Editing an antibody Fv against the antiterminator Rof

The target was the transcriptional antiterminator Rof from Methylotuvimicrobium.

Target sequence: MKNQPIACEFHDYIEIACMYGYRVKLMLTEHRIVEGKATDILTEQDKREFLVIDNGERQKVELSEIVEMETRTPGAKFQNIRFK

Starting heavy and light chains, each numbered sequentially: VH: EVQLVESGGGLVKPGGSLRLSCAASGFTISIYAMHWVRQAPGKGLEWVSSISGAFGDIYYADSVKGRFTISRDNSGNSLFLQMNSLRVEDTAVYYCARTNYYYSSGSDPSNNFNWGQGTLVTVSS VL: QSVLTQTPSASGTPGQRVTISCSGSRSNMESVTIYWFQQFPGAAPQLLIYRNNRRASGVPARFSGSKSDTSASLAISGLRSEDEAHYYCAATVFSKPVWVFGGGTKVTVL

This is the structural model for those sequences.
């Protein structure tokens, strides 16, 4: 599996989502979906970055696996960001 | 252990109504996609309806749209299917199902699709 | 509308390899992920393969799945009498929990 960092522009969208606590629907590789509130970005020892989603459980989503992020928060600064 | 137990099936006349229930245990119902899938006697599986995880978006097969209503009670950890204007072709075993849509590097302790045991709905005059 | 087509039956003797196909149009197959379910008479279906080619917990390695742009396949190597069942493919749309099931394949062990 190739670990490729995402473009700075896409990282900025994720940071904004965490800053304002946006409710997001993430479409991931292998046709997976995660829904919930964006709360944090974590970096692990191997430098992989994860978006933390709270939906009643605390879930980590590796940034390199995000295909699209849809915001569901009313008044959000963006609506749909396609990463890949 | 994930468990799904359906109830509420029975015999009903065409045009009648039934409400199916699915009691969920071993997981929090509100964060998973939940489904109703039916199987007419001697026939294959047919998707009926789904409700998505945390956001609760609702989807229906064309054959039931306008007649069936999916809902859930998060505090009671239960899924429901209100079936109105029932037709003979709605006769089937109705299964409750769960899909795990999580991405996890190892936090999903179960397989990605779980079935209940089904409840029989018979629509007959 | 279901557009997944399965052959109605397949058979083999113990030890043989049996392959079940599940086909749809190219546009239908490109945006979906494939699941396989096993159903014994009188029982609820059980998950066998998820996300095209991953075995569910407890499923023997003799079961394998694959997917192309137009079709998906389930292979049973080393066929055993307990594999006699109906097998269903199902597809889900990438962005929504909407499902389409194939018509099912009855596998008979001779």
């Amino acid at each position: 599996m190739k670990n490729q960092p995402i473009a700075c522009e896409f990282h900025d969208y994720i940071e904004i989502a965490c800053m304002y606590g946006y409710r997001v629907k993430l479409m991931l590789t292998e046709h997976r979906i995660v829904e919930g509130k964006a709360t944090d970005i974590l970096t692990e020892q191997d430098k992989r970055e994860f978006l933390v989603i709270d939906n009643g459980e605390r879930q980590k989503v590796e940034l390199s696996e995000i295909v699209e992020m849809e915001t569901r928060t009313p008044g959000a600064k963006f609506q749909n960001i396609r990463f890949k | 252990e994930v468990q799904l137990v359906e109830s509420g099936g029975g015999l009903v006349k065409p045009g009648g109504s039934l409400r199916l229930s699915c009691a969920a245990s071993g997981f929090t119902i509100s964060i998973y996609a939940m489904h109703w899938v039916r199987q007419a006697p001697g026939k294959g599986l047919e998707w009926v309806s789904s409700i998505s995880g945390a956001f609760g978006d609702i989807y229906y097969a064309d054959s039931v749209k306008g007649r069936f209503t999916i809902s859930r009670d998060n505090s009671g950890n239960s899924l429901f299917l209100q079936m109105n204007s029932l037709r003979v072709e709605d006769t089937a075993v109705y299964y409750c199902a769960r899909t795990n849509y999580y991405y996890s590097s190892g936090s999903d302790p179960s397989n990605n699709f779980n079935w209940g045991q089904g409840t029989l709905v018979t629509v007959s005059s | 509308q279901s557009v997944l087509t399965q052959t109605p039956s397949a058979s083999g003797t113990p030890g043989q390899r049996v392959t079940i196909s599940c086909s749809g149009s190219r546009s239908n197959m490109e945006s979906v992920t494939i699941y396989w379910f096993q159903q014994f008479p009188g029982a609820a279906p059980q998950l066998l393969i998820y996300r095209n080619n991953r075995r569910a917990s407890g499923v023997p390695a003799r079961f394998s799945g694959s997917k192309s742009d137009t079709s998906a396949s389930l292979a049973i190597s080393g066929l055993r009498s307990e594999d006699e069942a109906h097998y269903y493919c199902a597809a889900t749309v990438f962005s929504k929990p909407v499902w389409v099931f194939g018509g099912g394949t009855k596998v008979t062990v001779l």

Every structure and change in binding described here was predicted, not measured.

With heavy F55V, heavy Y103R and light V32I in place, predicted binding fell. In the starting design, heavy F55 lay against target R23, V24, K25, E35, G36 and R72, heavy Y103 rested on target L28 and R32, and light V32 grazed target H31. The mutant could not be placed reliably on the target. Losing the aromatic rings was a plausible cost, but no single edit could be blamed, and the starting design remained the incumbent.

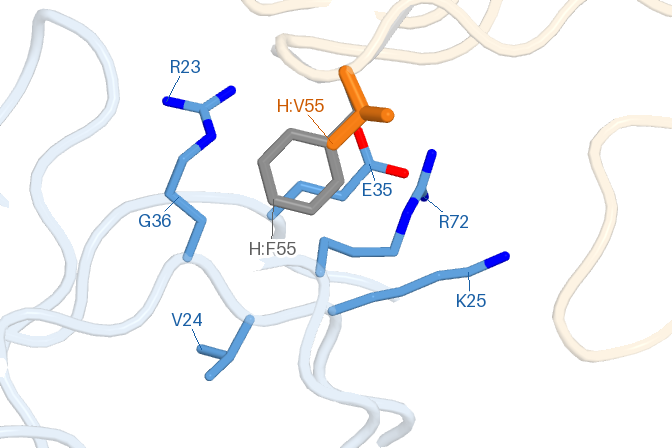
Heavy F55V is overlaid on the earlier pose near target R23, V24, K25, E35, G36 and R72, with the old side chain gray, the new one orange and target residues blue. The close-ups each come from a single predicted structure, whose polar contacts are dashed; only those that persist from model to model count as bonds in the text.

Heavy Y101H, light V32I and light F94Y together made predicted binding stronger. Light Y94 kept the phenylalanine's packing against target M27, H31 and V67, gave up target L28, and added hydrogen bonds to target E68 and R82. Heavy 101 shifted from target I33 to R32, while light 32 still only brushed target H31. A hydroxyl that reached polar partners while its ring stayed packed may explain the gain, though the edits were not separated. All three were carried into the new incumbent.

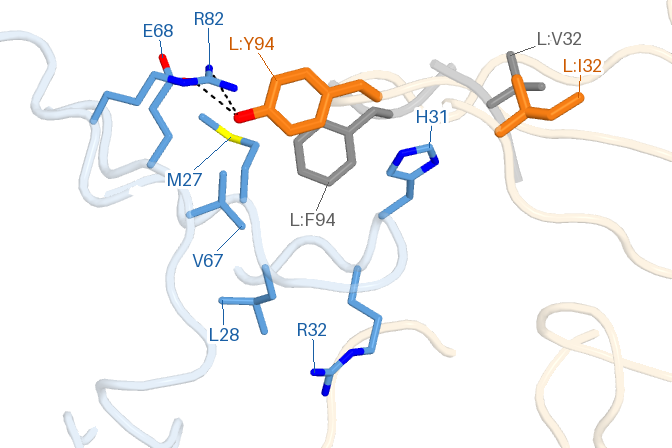
Light F94Y and V32I are shown with target M27, H31, V67, E68 and R82.

The computed result for heavy F55G with heavy Y103F was much weaker binding, and no dependable pose emerged. Glycine removed the whole side chain that had covered the target strands around V24 and G36, whereas heavy 103, previously against target R32, lost only a hydroxyl. That made heavy F55G the likelier cause, and neither edit was kept.

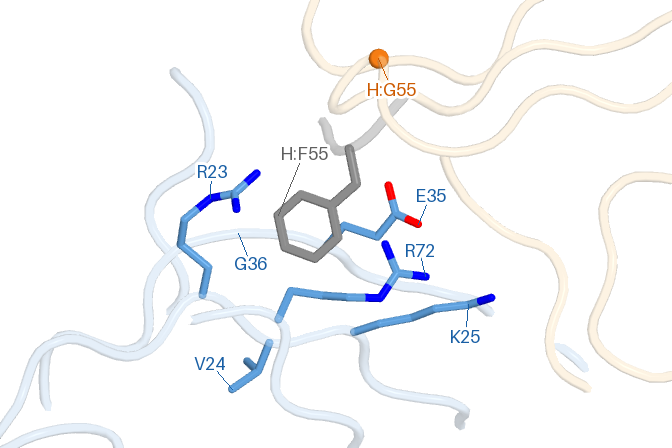
Heavy F55G is overlaid on the earlier pose beside target V24, E35, G36 and R72.

When heavy F55D, light S31G and light K96R were modeled, the complex was greatly destabilized and its geometry became uncertain. In the incumbent, the light S31 backbone hydrogen-bonded to target H31, and light K96 just reached target I33. Aspartate at heavy 55 would replace a broad ring with a negative charge near target E35, a probable liability, although the light edits could have contributed. The incumbent stood.

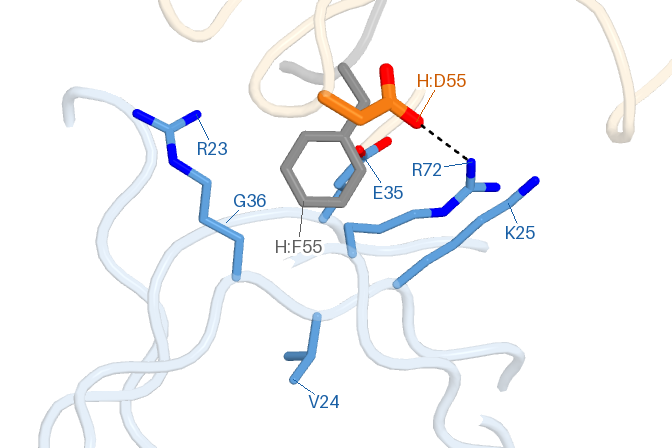
Heavy F55D is shown with target R23, K25, E35 and R72.

Light V93K, on its own, sharply lowered predicted affinity and was discarded. The valine had made only marginal contact with target H31, and the mutant had no reliable pose, so the contacts did not explain the loss. The valine may have helped shape its loop in a way that a long, charged lysine could not.

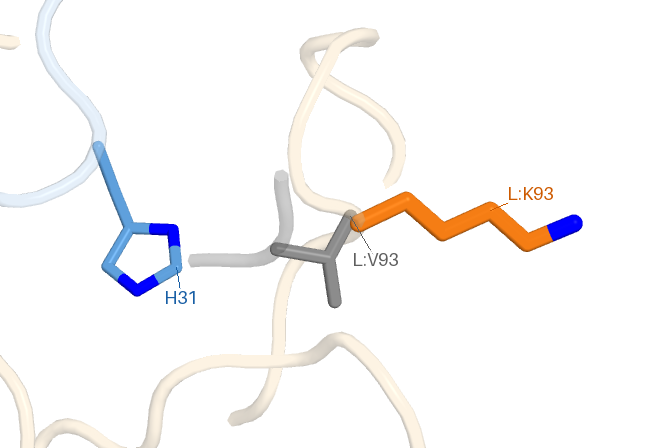
Light V93K is shown beside target H31.

The sequence containing light S95G was predicted to bind much more tightly. Glycine gave up the serine's packing against target M27 but preserved the backbone hydrogen bond to target K25, and nearby light T92 gained a hydrogen bond to target H31. Glycine permits backbone shapes that other residues resist, so it may have let the loop settle more favorably. This mutant became the incumbent.

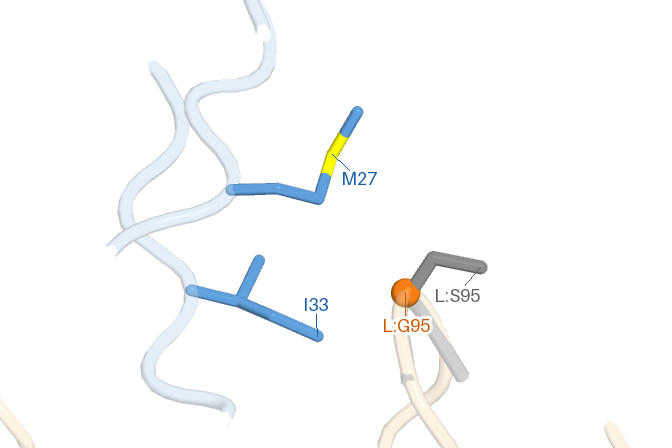
Light S95G is shown with target M27 and I33.

With heavy S52F, heavy Y59E and light Y94W in place, predicted binding fell steeply. Heavy S52 had hydrogen-bonded to target E35, light Y94 had done so to target E68, and heavy Y59 had skimmed target K25. Replacing the bonding hydroxyls with bulkier groups could have cost polar contacts and caused crowding, but there was no trustworthy pose to confirm it. None of the edits was kept.

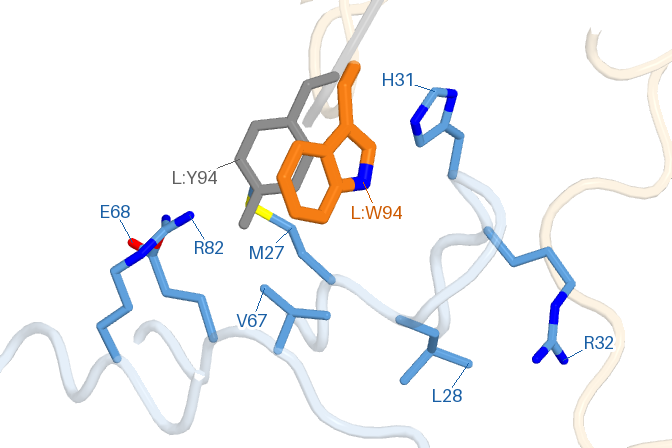
Light Y94W is shown with target M27, H31, V67 and E68.

Light Y94D alone made predicted binding much weaker, leaving the incumbent unchanged. The tyrosine had lain against target M27, H31 and V67 while bonding to target E68. The mutant's placement was unresolved, but a short carboxylate would be expected to cover that largely nonpolar patch poorly and might repel the glutamate.

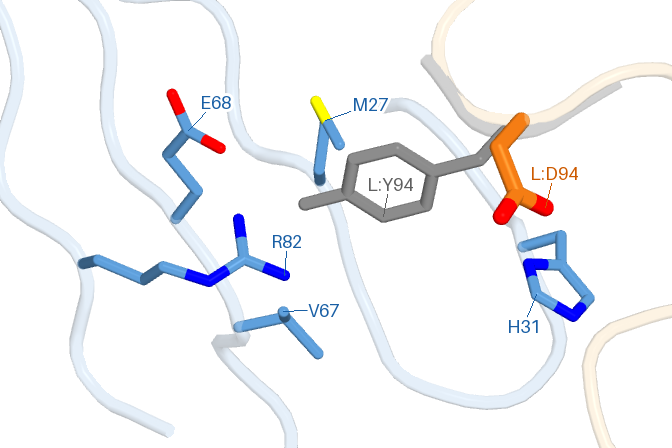
Light Y94D is shown with target M27, H31, V67, E68 and R82.

Computed binding for light Y94H was also far weaker than the incumbent's. Histidine only grazed target M27 and H31 and no longer engaged target V67 or E68. Light T92 also lost its hydrogen bonds to target H31, and heavy Y102 came away from target Q59. A smaller, more polar ring apparently could not stand in for tyrosine, and the edit was dropped.

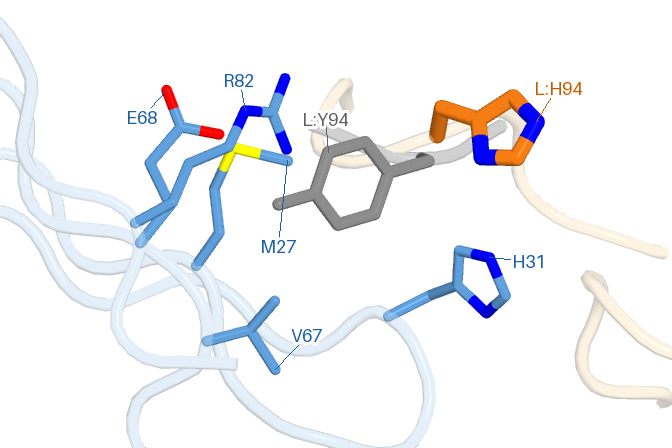
Light Y94H is shown with target M27, H31, V67 and E68.

When heavy Y59E, heavy S105W and light K96M were modeled, the complex was destabilized. Heavy 105 traded a hydrogen bond to target R48 for packing against target L42, V52, R58, Q59 and K60. Heavy 59 lost its faint contact with target K25, which formed a salt bridge with heavy D57, and light 96 still skimmed target I33. These contacts gave no clear reason for the decline, a reminder that touching more of a target need not help. The incumbent was retained.

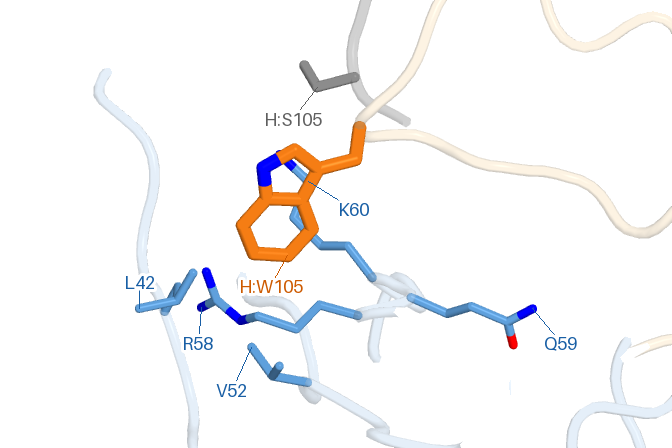
Heavy S105W is shown with target L42, V52, R58, Q59 and K60, with the old binder overlaid on the new pose.

Light P97D raised predicted affinity and was carried forward. Aspartate, like the proline before it, hardly reached target I33, but heavy D57 gained a salt bridge to target K25. The benefit was probably indirect, perhaps through release of proline's backbone constraint or a change in local charge. The same bridge had appeared in the preceding mutant, so it did not guarantee improvement.

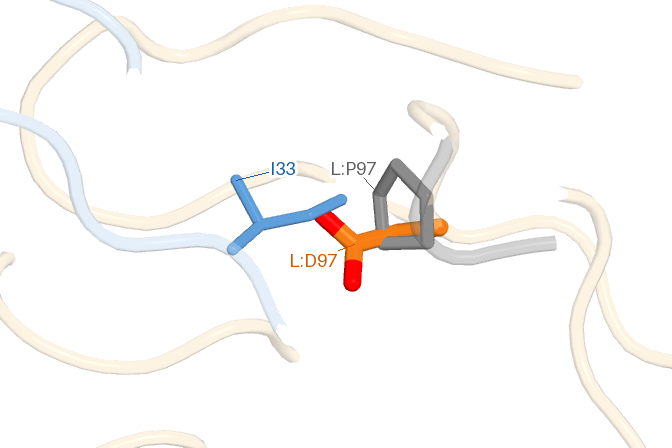
Light P97D is shown beside target I33.

The sequence containing heavy F55V as its only edit was predicted to bind far more loosely. Valine kept the backbone hydrogen bond to target E35 and packing against target E35 and R72, but no longer covered target R23, V24, K25 or G36. Heavy H101 also lost its bond to the target I33 backbone, and new hydrogen bonds from heavy A54 and light Y94 did not compensate. This isolated edit suggested that the site needed the reach of a ring as well as hydrophobicity. The incumbent kept its phenylalanine.

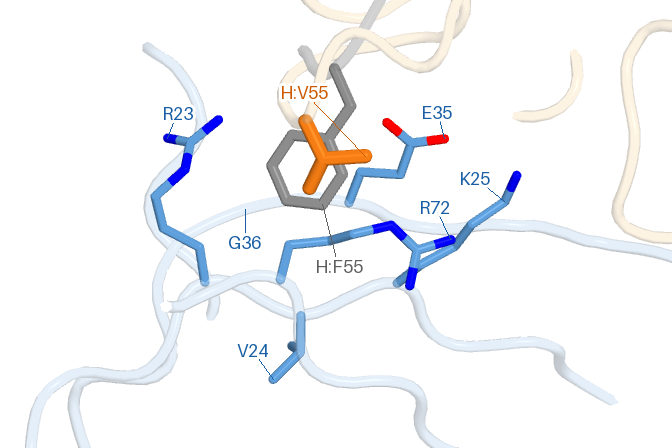
Heavy F55V is shown with target R23, V24, K25, E35, G36 and R72.

With heavy Y32R, heavy F55W and light Y94W in place, predicted binding dropped sharply. Heavy R32 turned a glancing contact with target E57 into a salt bridge. Heavy W55 bonded to the target V24 backbone but left target K25, and light W94 stayed packed but lost the bond to target E68. Heavy H101 lost its bond to target I33, and heavy Y102 its packing against target Q59. The larger rings may have shifted the interface, though the edits' effects could not be separated. All were discarded.

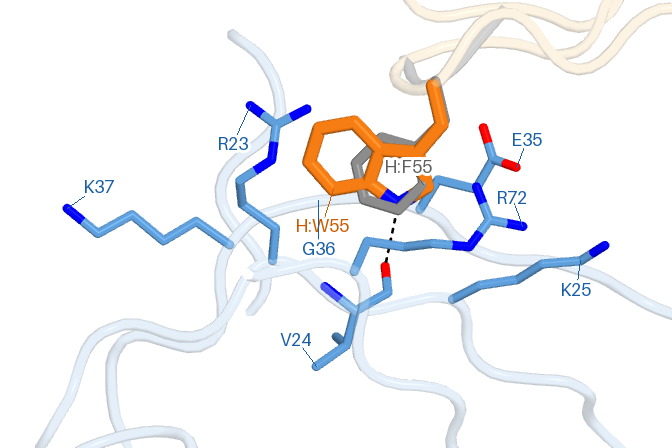
Heavy F55W is shown with target R23, V24, K25, E35, K37 and R72.

Heavy S104T with heavy P109D made predicted binding stronger. Neither original residue had held a steady contact, and afterward heavy T104 only brushed target R32 while heavy D109 still had no consistent partner. Light T33 gained packing against target H31, and light R51 took over from heavy Y103 against target R32. A subtle adjustment of the heavy loop was plausible, but the contacts did not show which edit mattered. Both entered the incumbent.

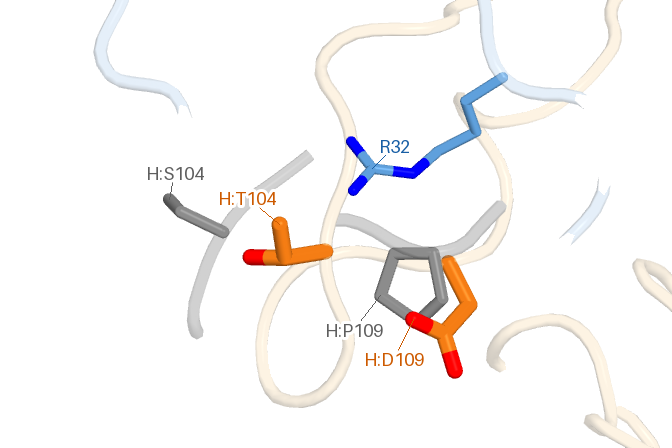
Heavy S104T and P109D are shown with target R32, with the old binder overlaid on the new pose.

The computed result for heavy F55V with light G95D was much weaker binding. Valine again shrank the packed area to target E35 and R72, while light D95 preserved the backbone bond to target K25. Elsewhere, heavy T28, S30 and A54 gained contacts, but heavy H101 let go of target R32. Since heavy F55V had been very costly alone, this rejected mutant said little about aspartate at light 95.

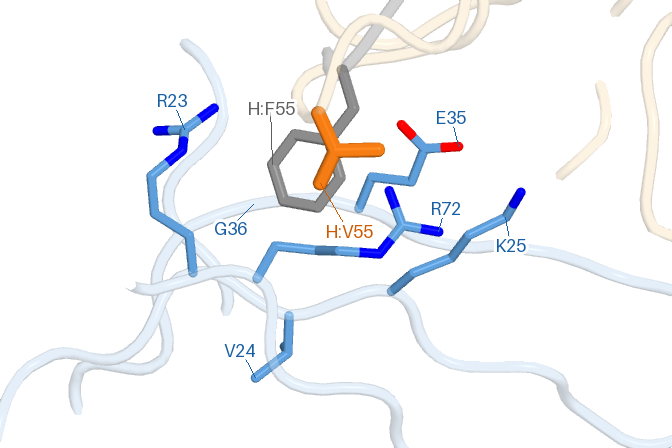
Heavy F55V is shown among target R23, V24, K25, E35, G36 and R72.

When heavy S52A, heavy F55Y and light Y94W were modeled, the complex was strongly destabilized. Heavy A52 lost the serine's hydrogen bond to target E35, and light W94 lost the tyrosine's to target E68. Heavy Y55 bonded to the backbones of target V24 and G36, but gave up packing against target K25 and G36 and its backbone bond to target E35. Heavy G53 lost its bond to that glutamate too. Erosion of this polar network may have outweighed the new bonds, and the incumbent stayed.

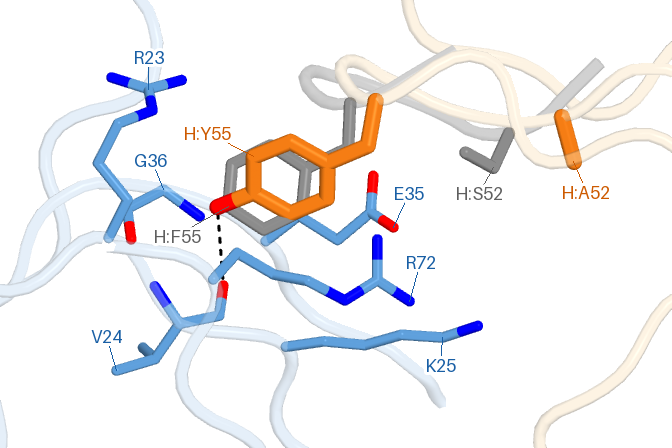
Heavy F55Y and S52A are shown with target V24, K25, E35, G36 and R72.

Light T92A with light Y94Q greatly lowered predicted affinity. Alanine merely rested against target H31, where threonine had hydrogen-bonded. Glutamine bonded to that histidine but abandoned target M27, V67 and E68, and heavy H101 and Y102 also lost hydrogen bonds. A flexible polar side chain seemed a poor substitute for the ring, although either edit could have contributed. Neither was kept.

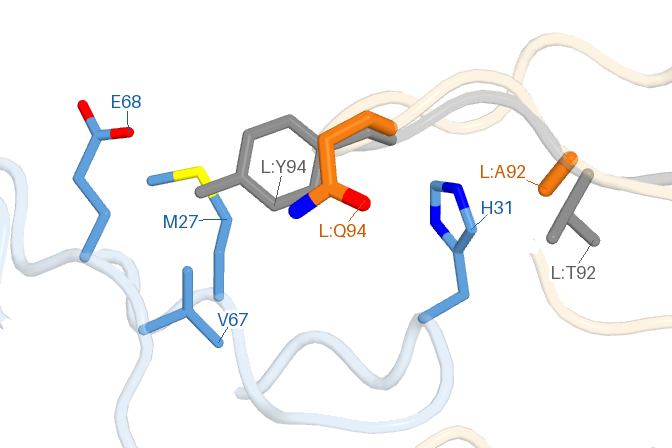
Light Y94Q and T92A are shown with target M27, H31, V67 and E68.

The best design carried heavy Y101H, S104T and P109D with light V32I, F94Y, S95G and P97D. It was predicted to bind far better than the starting design, with a confidently modeled interface.

Final sequences: VH: EVQLVESGGGLVKPGGSLRLSCAASGFTISIYAMHWVRQAPGKGLEWVSSISGAFGDIYYADSVKGRFTISRDNSGNSLFLQMNSLRVEDTAVYYCARTNHYYTSGSDDSNNFNWGQGTLVTVSS VL: QSVLTQTPSASGTPGQRVTISCSGSRSNMESITIYWFQQFPGAAPQLLIYRNNRRASGVPARFSGSKSDTSASLAISGLRSEDEAHYYCAATVYGKDVWVFGGGTKVTVL

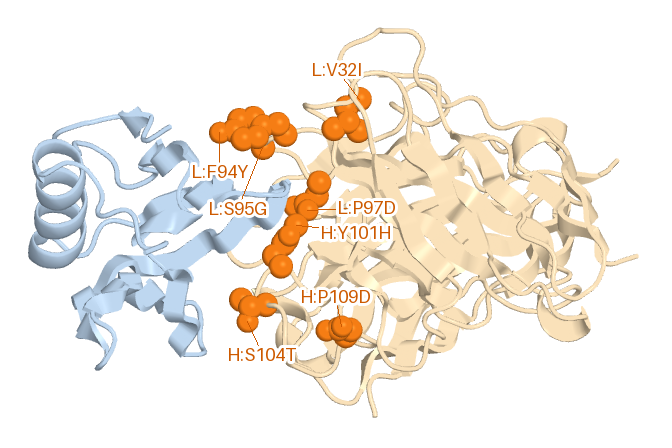
The final complex is shown with the target pale blue, the binder pale orange and the side chains that differ from the start as orange spheres.

Against this target, the predictions favored an aromatic anchor on each chain. Heavy 55 was best as phenylalanine, spread across target R23 to K25, E35, G36 and R72. Light 94 was best as tyrosine, with its ring on target M27, H31 and V67 and its hydroxyl at target E68. Smaller replacements tested alone were very costly at both sites. Tryptophan at either, or tyrosine at heavy 55, appeared only in poorer mutants, though always alongside other edits.

Around those anchors, the favored design kept small hydroxyl side chains at heavy 52 and light 92 for target E35 and H31, respectively. Heavy D57 paired with target K25 and R72, light R54 paired with target E30, and the rings of heavy H101 and Y102 lay along target R32 to V34. The predictions also favored glycine at light 95 and aspartate at light 97, probably for indirect effects. They argued against lysine at light 93, and against trading the anchors' fit for extra contacts elsewhere.